The target is the response regulator receiver protein from Desulfovibrionaceae.

Target sequence: MSIVLATARPEALAGFTKALADATGQDVAVAPSGAVTLEWVAAKAPALVVVDEGLPDHKPLDLVREIMMVSAMTLTAVITAMAEEEFHEEAEGYGVLMPLPPDPTPADGVELARRMSGI

Starting nanobody, numbered sequentially along its chain: QGQLVESGGGLVQPGGSLRLSCADAGDFSPKRLHAWYRQAPGKERELVARIFHEDLTAYADFVKGRFTISRDNAKSTLYLQMNSLKPEDTAMYYCARFSTGPSRGYNYYWGQGTRVTVSA

Here is the predicted structure of the unmutated complex.
């Protein structure tokens, strides 16, 4: 079981990533694009993919949609600048576990781990 | 949680067909993610099929074209058409909705289940 972080800015997310890894006991692998993310999801069926904005080849919800088509059991979370209420409206039907702010903190990583456990 | 009610299960022979229904009186919408899961005795609950944004569908690998998920928005009802049934399809089948709960997180809301038994 593993976690994938789909992002073009992994250093900016290091604190969040470490807290998520520590809280879940899982390794977090960084995928630099949507295409790499989908390749890994098809091969490994990770427990979770965290989808960041700014990927070179996918908008976040488009990537979530494709992940859902490839791996039925993989959970997702999305890093977004969108207000939480607007995100819930835009992401309705995509099964996204929670949104995360653009500069997610270690506390956000712990909360994401908690929500994964509640499934 | 009592807002989702499954029906249509029963006993069938291998190769037979069943159509499961799920009435979702609480929060049915074509924007919601709805799904069928199943659980055989002693096993974990597993996804069978889901229907989500814009009626896109996804199926577990074991389905192999044998099952079809659909929904009727006018009747607030989710369906699972099951063809070419095999003994390994024997399980309790649950419908589910994934939607926002009171704590602003998404949760699965489950029905009570309907039993499918496939035996010679």

All structures and effects on binding described here are computed, not measured.

Trial 1 makes the swaps R50G/F52Y in the binder's CDR2, and the modelled interface deteriorates sharply. In the parent, the best design so far, R50 hydrogen-bonds to the backbone of target A72 and F52 rests against target M68. The variant cannot be placed reliably. Glycine has no side chain to make arginine's bond, a plausible cause, although the tyrosine may also contribute.

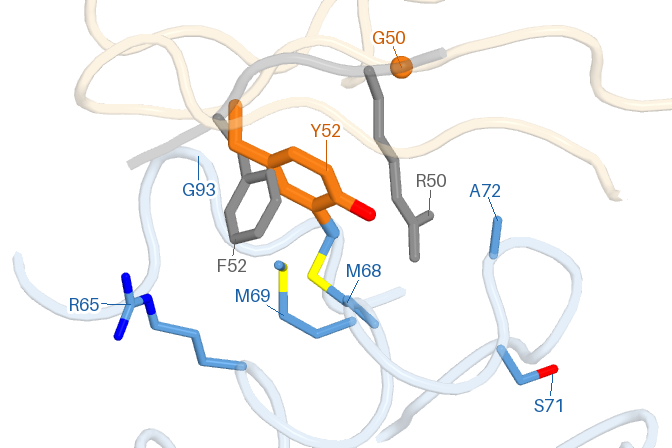
R50G/F52Y near target M68 and A72, with old side chains in gray, new ones in orange and target residues in blue. Only one of the repeated predictions is pictured each time, with dashes for its possible hydrogen bonds; the text follows the consensus of the predictions, so the two can differ.

In trial 2, S99T/G101D in CDR3 leaves the nanobody less likely to bind, by the model. Neither original residue touches the target consistently, and the variant's position is uncertain, so contacts do not explain the result. Added branching and the loss of a flexible glycine might alter the loop's shape.

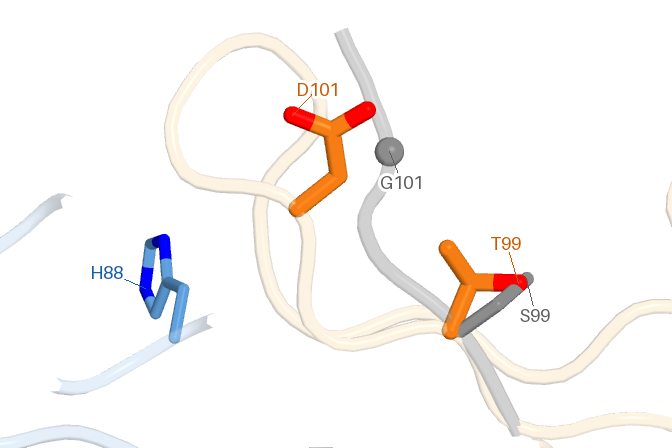
S99T/G101D near target H88, with the variant laid onto the parent's pose.

Trial 3 combines L33K/Y106L, and predicted binding becomes far less likely. The parent's L33, in CDR1, lies against target G93, while Y106, in CDR3, meets target H88. No dependable arrangement emerges for the variant. Lysine may be costly where leucine offers a nonpolar surface, but its effect cannot be separated from the loss of the aromatic ring.

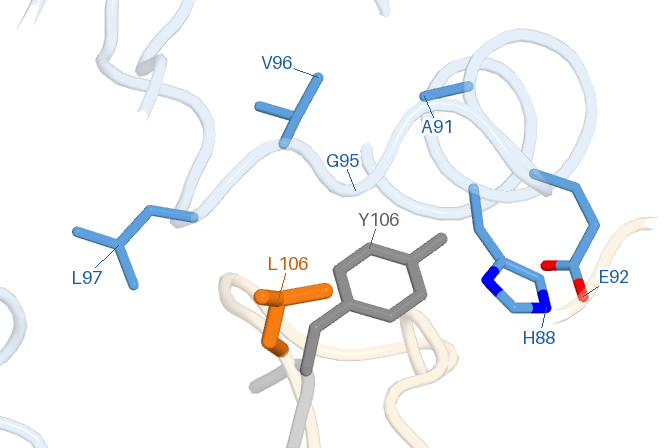
Y106L beside target H88, V96 and L97.

With K31T/Y106H in trial 4, the modelled interface deteriorates. K31 in CDR1 leans on target E92 and shares a backbone hydrogen bond with target G93. Threonine removes a positive charge beside that glutamate, and histidine offers target H88 a smaller ring. Either could matter, but the new contacts are too uncertain to tell.

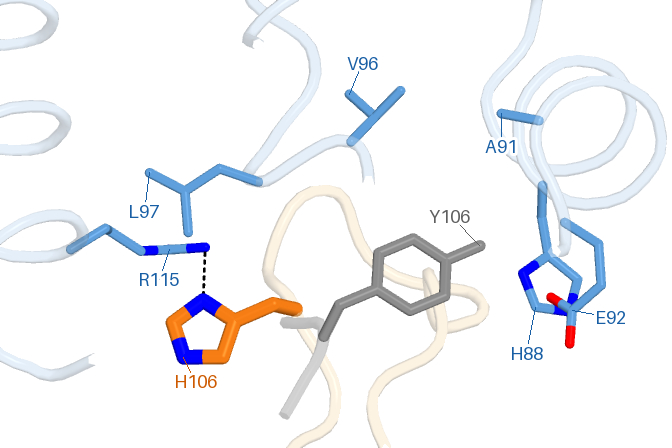
Y106H near target H88, E92 and R115.

Trial 5, L33V/R50W, gives a design much less likely to bind, by the model, and without a well-defined pose. Valine may fall short of target G93, which leucine reaches. Tryptophan is rigid and bulky, and probably cannot reproduce arginine's bond to the backbone of target A72.

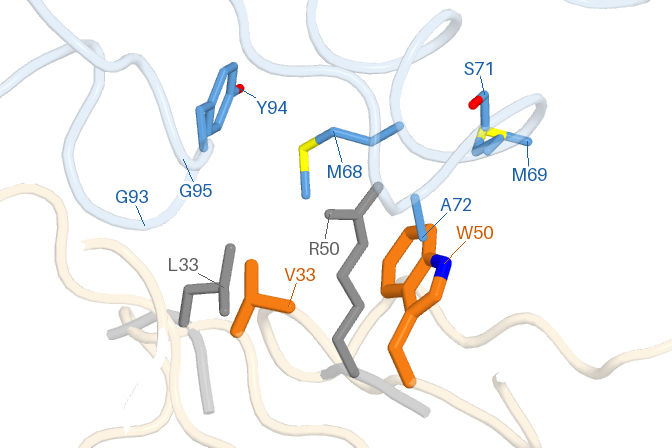
L33V/R50W with target M68, A72 and G93.

The modelled interface deteriorates severely with F52E/S103N in trial 6. Binder S103, in CDR3, has no stable contact to lose, whereas F52 covers target M68. A carboxylate beside that nonpolar methionine is the likelier problem, though the variant yields no trustworthy complex in which to check.

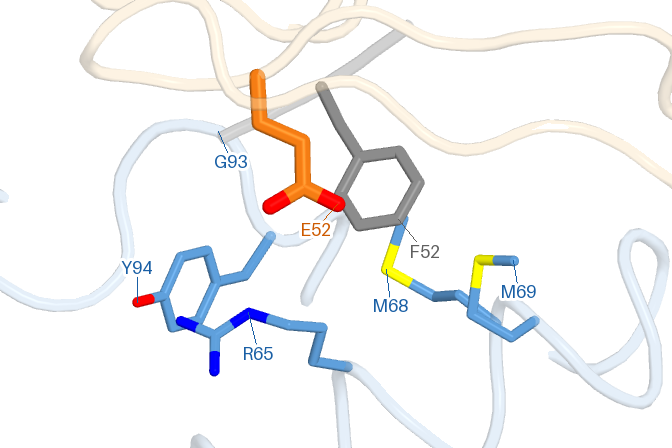
F52E near target M68, M69 and Y94.

Trial 7 introduces K31V/R50H, and the nanobody is far less likely to bind, by the model. Its placement is unresolved. Valine gives up the charge near target E92, while histidine, shorter than arginine and usually neutral, may be unable to reach the backbone of target A72.

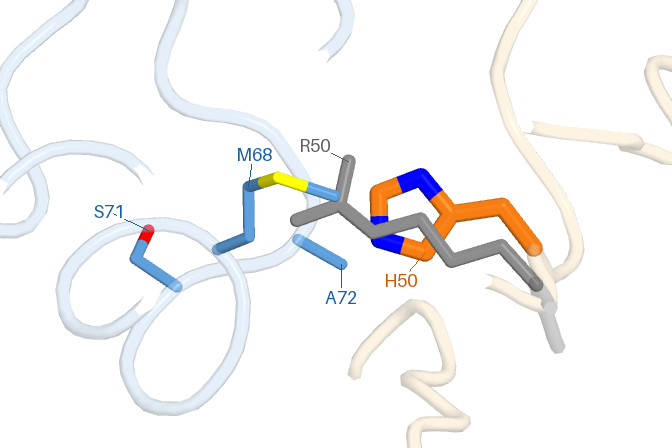
R50H beside target M68, S71 and A72.

In trial 8, R50Y/F98R causes a large deterioration of the modelled interface. Besides changing the partner of target A72, it replaces a CDR3 phenylalanine that sits on target G95 and V96. No reliable pose results. Burying a charge on this nonpolar patch would be unfavorable, but losing R50 could be enough by itself.

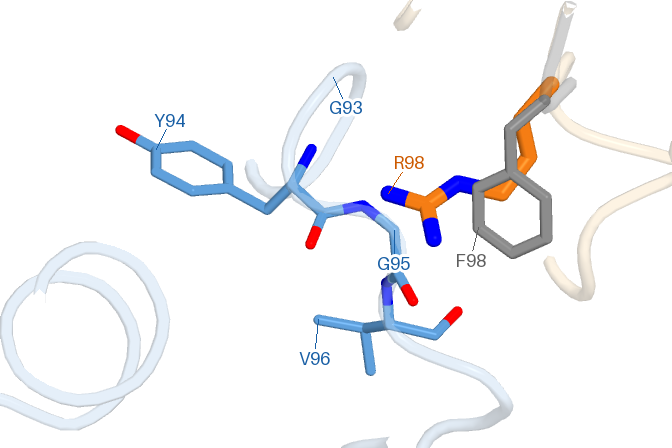
F98R near target G95 and V96, with the variant superimposed on the parent's pose.

Trial 9 makes L56F/F98Y, and the modelled interface holds about level. In CDR2, L56 only grazes target R65, whereas F56 lies against target M68 and M69. Y98 trades phenylalanine's contacts with target G95 and V96 for packing against target L97 and a hydrogen bond to its backbone. Both rings seem to be accommodated, but together they bring no clear gain, and the starting design remains the parent.

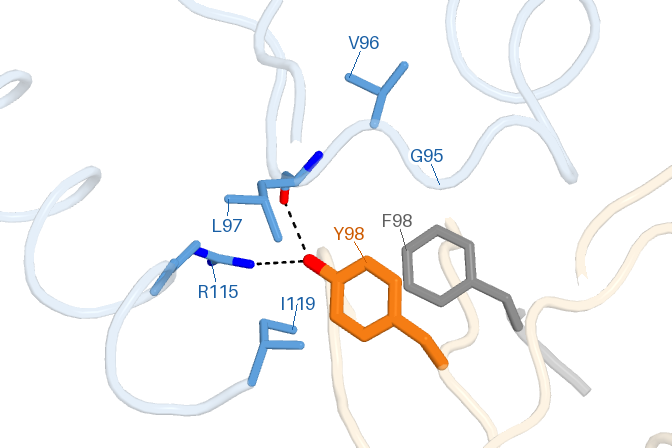
F98Y alongside target G95, V96 and L97.

With L33F/R50Y in trial 10, binding is much less likely, by the model. Aromatic rings replace the leucine at target G93 and the arginine at target A72, and the variant finds no convincing position. Phenylalanine may crowd the target loop, and tyrosine's hydroxyl may be a poor substitute for arginine's flexible hydrogen-bond donor.

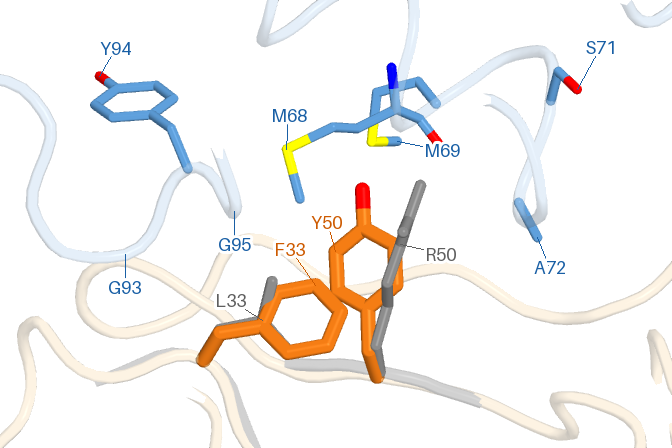
L33F/R50Y near target A72 and G93, with the variant laid onto the parent's pose.

Trial 11 makes F52G/H53R in CDR2, and the modelled interface improves. G52 only brushes target M68 and G93, giving up phenylalanine's packing. Where H53 hydrogen-bonds to target Y94 and rests on it, R53 reaches the backbone of target E89 and E92, bonds backbone to backbone with target G93, and lies against G93 and Y94. Arginine suits such a site, since the end of a helix exposes carbonyl oxygens to a positive donor.

Nearby, binder R50 gains bonds to the backbone of target S71 and T74, and binder E54 gains one to target Y94. Binder K31 loses its hold on target E92 and G93, and binder F98 leaves target G95. Removing the ring at 52 may let the loop settle differently, but neither swap is tested alone. Both pass into the new parent.

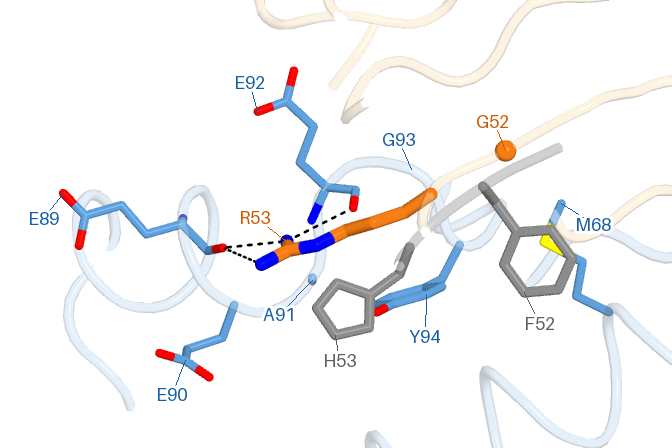
F52G/H53R with target M68, E89, E92, G93 and Y94.

In trial 12, R32H/G52E makes the modelled interface deteriorate steeply. The parent's R32, in CDR1, forms a salt bridge with target E92, which histidine is unlikely to preserve. Glutamate adds bulk and charge near target M68 and G93. Both explanations are tentative, because the variant has no dependable pose.

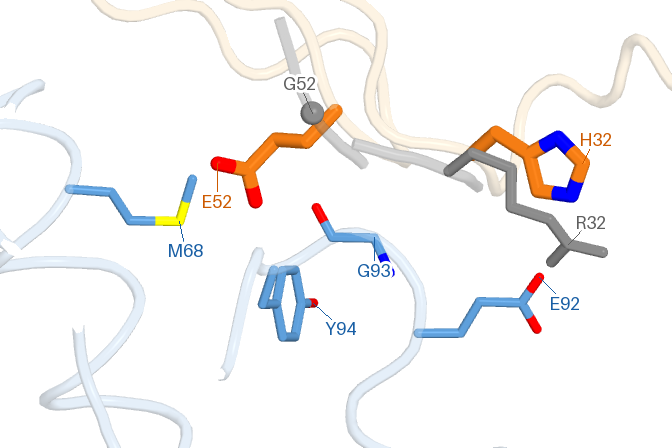
R32H/G52E near target M68, E92 and G93.

Trial 13 changes CDR2 by R50F/Y59F, leaving the design far less likely to bind, by the model. Y59 barely reaches target A72, but R50 now lies along target M68 and A72 and bonds to the backbone of target S71, A72 and T74. Although the new complex is uncertain, a phenylalanine side chain cannot donate these bonds, making R50F the stronger suspect.

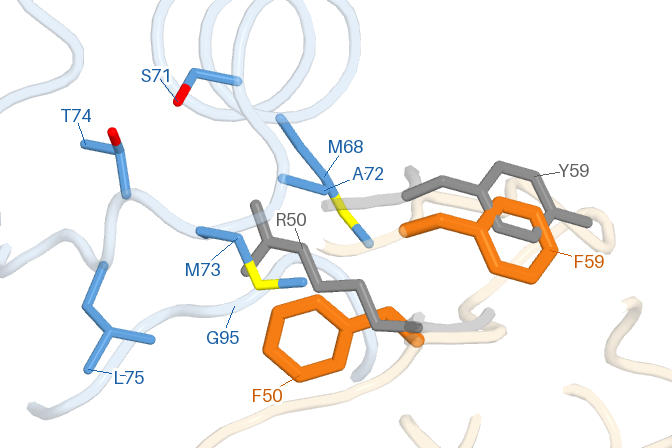
R50F/Y59F beside target M68, S71, A72 and T74.

The modelled interface deteriorates with R32N/F98W in trial 14. N32 keeps a hydrogen bond to target E92 but loses the salt bridge and packing. W98 still rests on target L97, and bonds to the backbone of target V96 instead of packing against that residue. Binder T100 gains a bond to target H88, while binder Y106 lets go of H88 and binder R104 loses its backbone bond to target R115. The lost charge pairing or the rearranged CDR3 could be responsible.

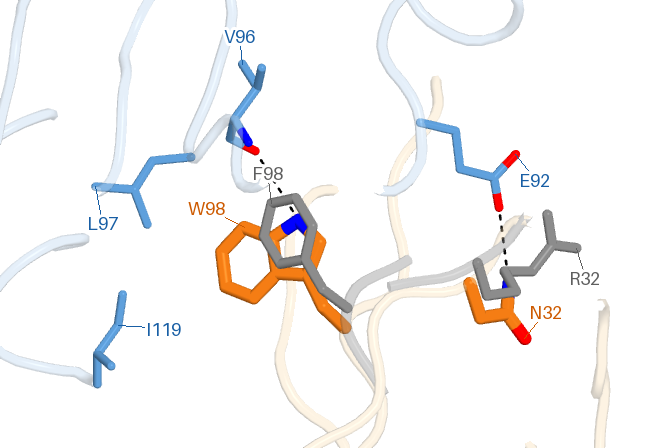
R32N/F98W with target E92, V96 and L97.

Trial 15, R53P/S103G, lowers the predicted likelihood of binding. Proline still sits against target G93 and Y94 but, lacking both a backbone NH and a polar side chain, makes none of R53's hydrogen bonds. G103 gives up serine's bond to target R115 and only skims target E84 and H88. Also lost are the bonds from binder R50 to target T74 and binder E54 to target Y94, and framework Y37's contact with target I119. The result suggests that packing alone does not replace this polar network.

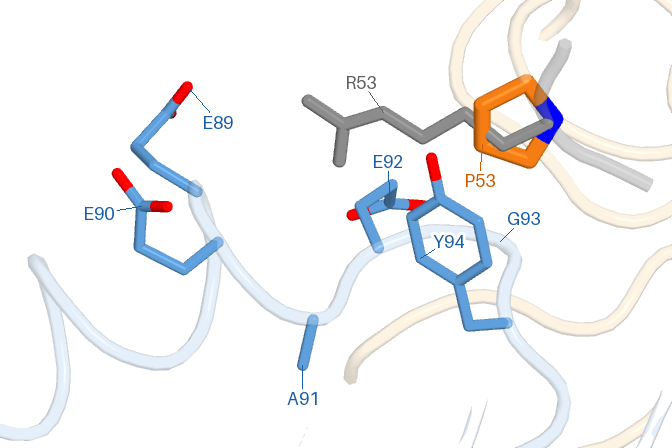
R53P near target E89, E92, G93 and Y94.

With R50Y/E54M in trial 16, the modelled interface deteriorates greatly. The swaps remove the arginine that engages the target backbone around A72 and the glutamate that bonds to target Y94, and no credible pose remains. Methionine might preserve packing on that tyrosine, but it is a poor hydrogen-bond acceptor.

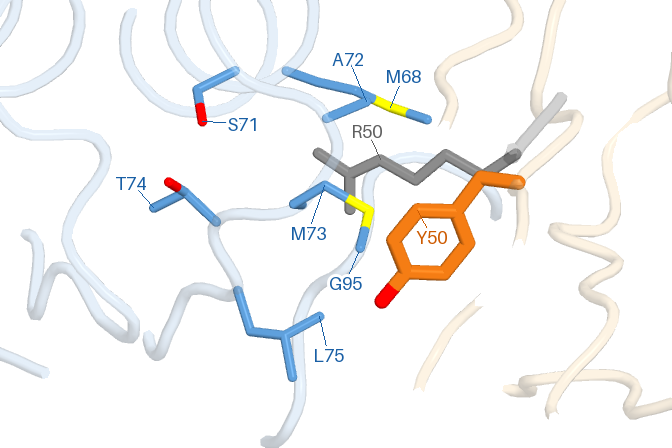
R50Y beside target M68, S71, A72 and T74.

Trial 17 brings I51L/L56T to CDR2, and the design is less likely to bind, by the model. Position 51 makes no lasting contact before or after. In this parent L56 nestles against target M68, M69 and Y94, whereas T56 scarcely meets M68. Binder R50 loses its bonds to target S71 and T74, and binder R104 its bond to target R115, although binder Y106 picks up target M98 and P99. The smaller, polar threonine probably covers the methionine patch too poorly.

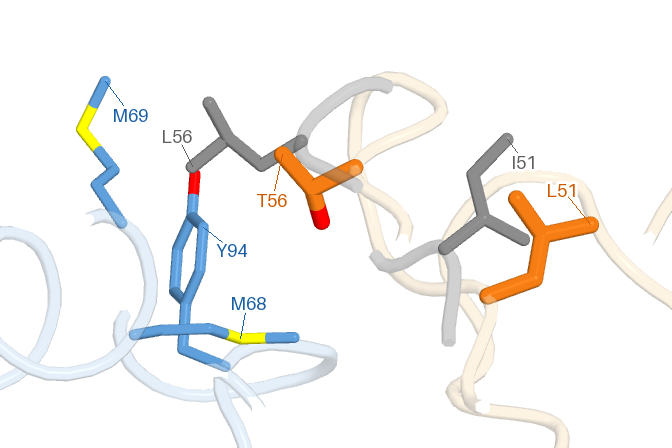
I51L/L56T with target M68, M69 and Y94.

In trial 18, K31R/Y106E makes the nanobody more likely to bind, by the model. K31 only brushes target E92 and G93, while R31 hydrogen-bonds to the backbone of target E89. Y106 lies against target F87, H88, V96 and L97, with hydrogen bonds to H88, L97 and R115, yet E106 retains only a faint touch on R115.

Elsewhere, binder F98 regains target G95, binder T100 exchanges packing on target H88 for bonds from its own backbone to H88 and E92, and binder R104 loses its bond to target R115. The new arginine contact and a resettled CDR3 may together outweigh the tyrosine's loss, though neither swap can be credited separately. Both are carried forward.

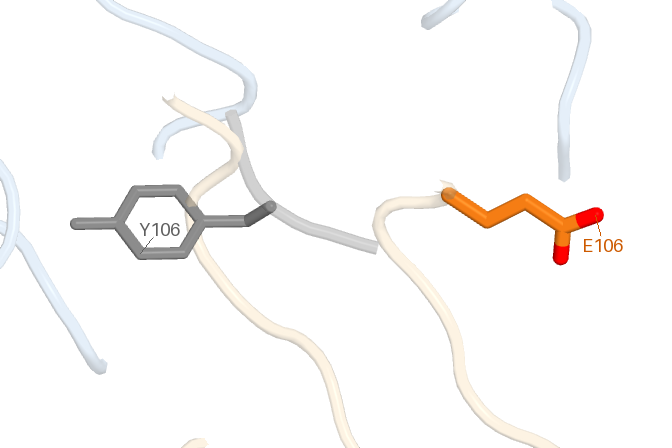
Y106E, with the earlier binder laid onto the new pose and no target residue near enough to be drawn.

Trial 19 applies L33K/G52E, and the modelled interface deteriorates heavily. Charges replace the leucine on target G93 and the glycine near target M68 and G93, and the variant cannot be positioned with confidence. Each swap also appears in earlier setbacks, consistent with this surface accepting charge poorly at these positions.

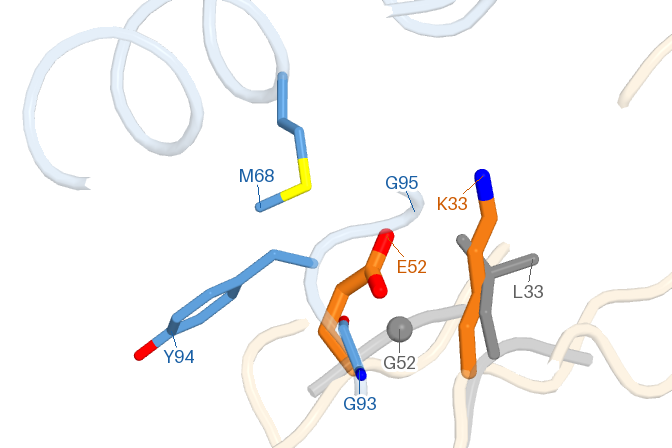
L33K/G52E near target M68, G93 and Y94.

The best design overall is that of trial 18, carrying K31R/F52G/H53R/Y106E. By the model it is far more likely to bind than the starting nanobody, although its interface is predicted with only moderate confidence.

Final sequence: QGQLVESGGGLVQPGGSLRLSCADAGDFSPRRLHAWYRQAPGKERELVARIGREDLTAYADFVKGRFTISRDNAKSTLYLQMNSLKPEDTAMYYCARFSTGPSRGENYYWGQGTRVTVSA

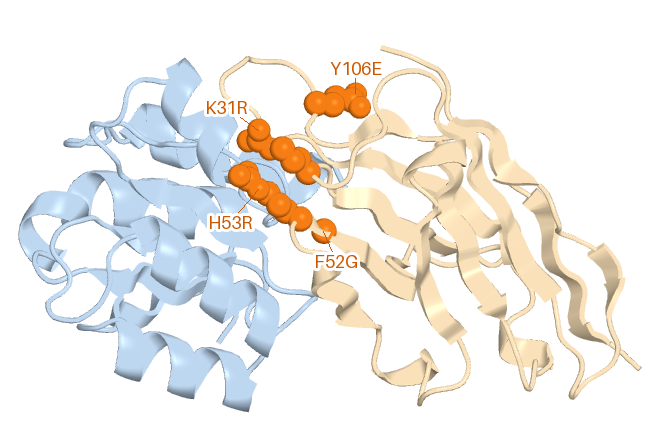
The final complex, with the target in pale blue, the binder in pale orange and side chains that differ from the start as orange spheres.

Against this target, the predictions favor long, positive hydrogen-bond donors facing exposed backbone: binder R50 at target A72, R53 at target E89 and E92, and R31 at target E89. Every replacement of R50 accompanies a large predicted loss, although, as with all these preferences, the evidence comes from paired swaps. Binder R32 stays against target E92, and the acidic binder E54 pairs with target R65 and bonds to target Y94.

Around these polar contacts, the predictions favor nonpolar side chains: binder L33 on target G93, L56 on target M68, M69 and Y94, and F98 on target L75 and G95 through L97. Framework L47 and Y37 cover target M73 and I119, respectively. Large rings appear dispensable at binder positions 52 and 106, where glycine works alongside R53 and glutamate alongside R31. The changes to avoid, by the model, are replacing R50 or L33, putting glutamate at 52, removing the donors at 53 or the positive charge at 32, and shrinking L56 to a small polar residue.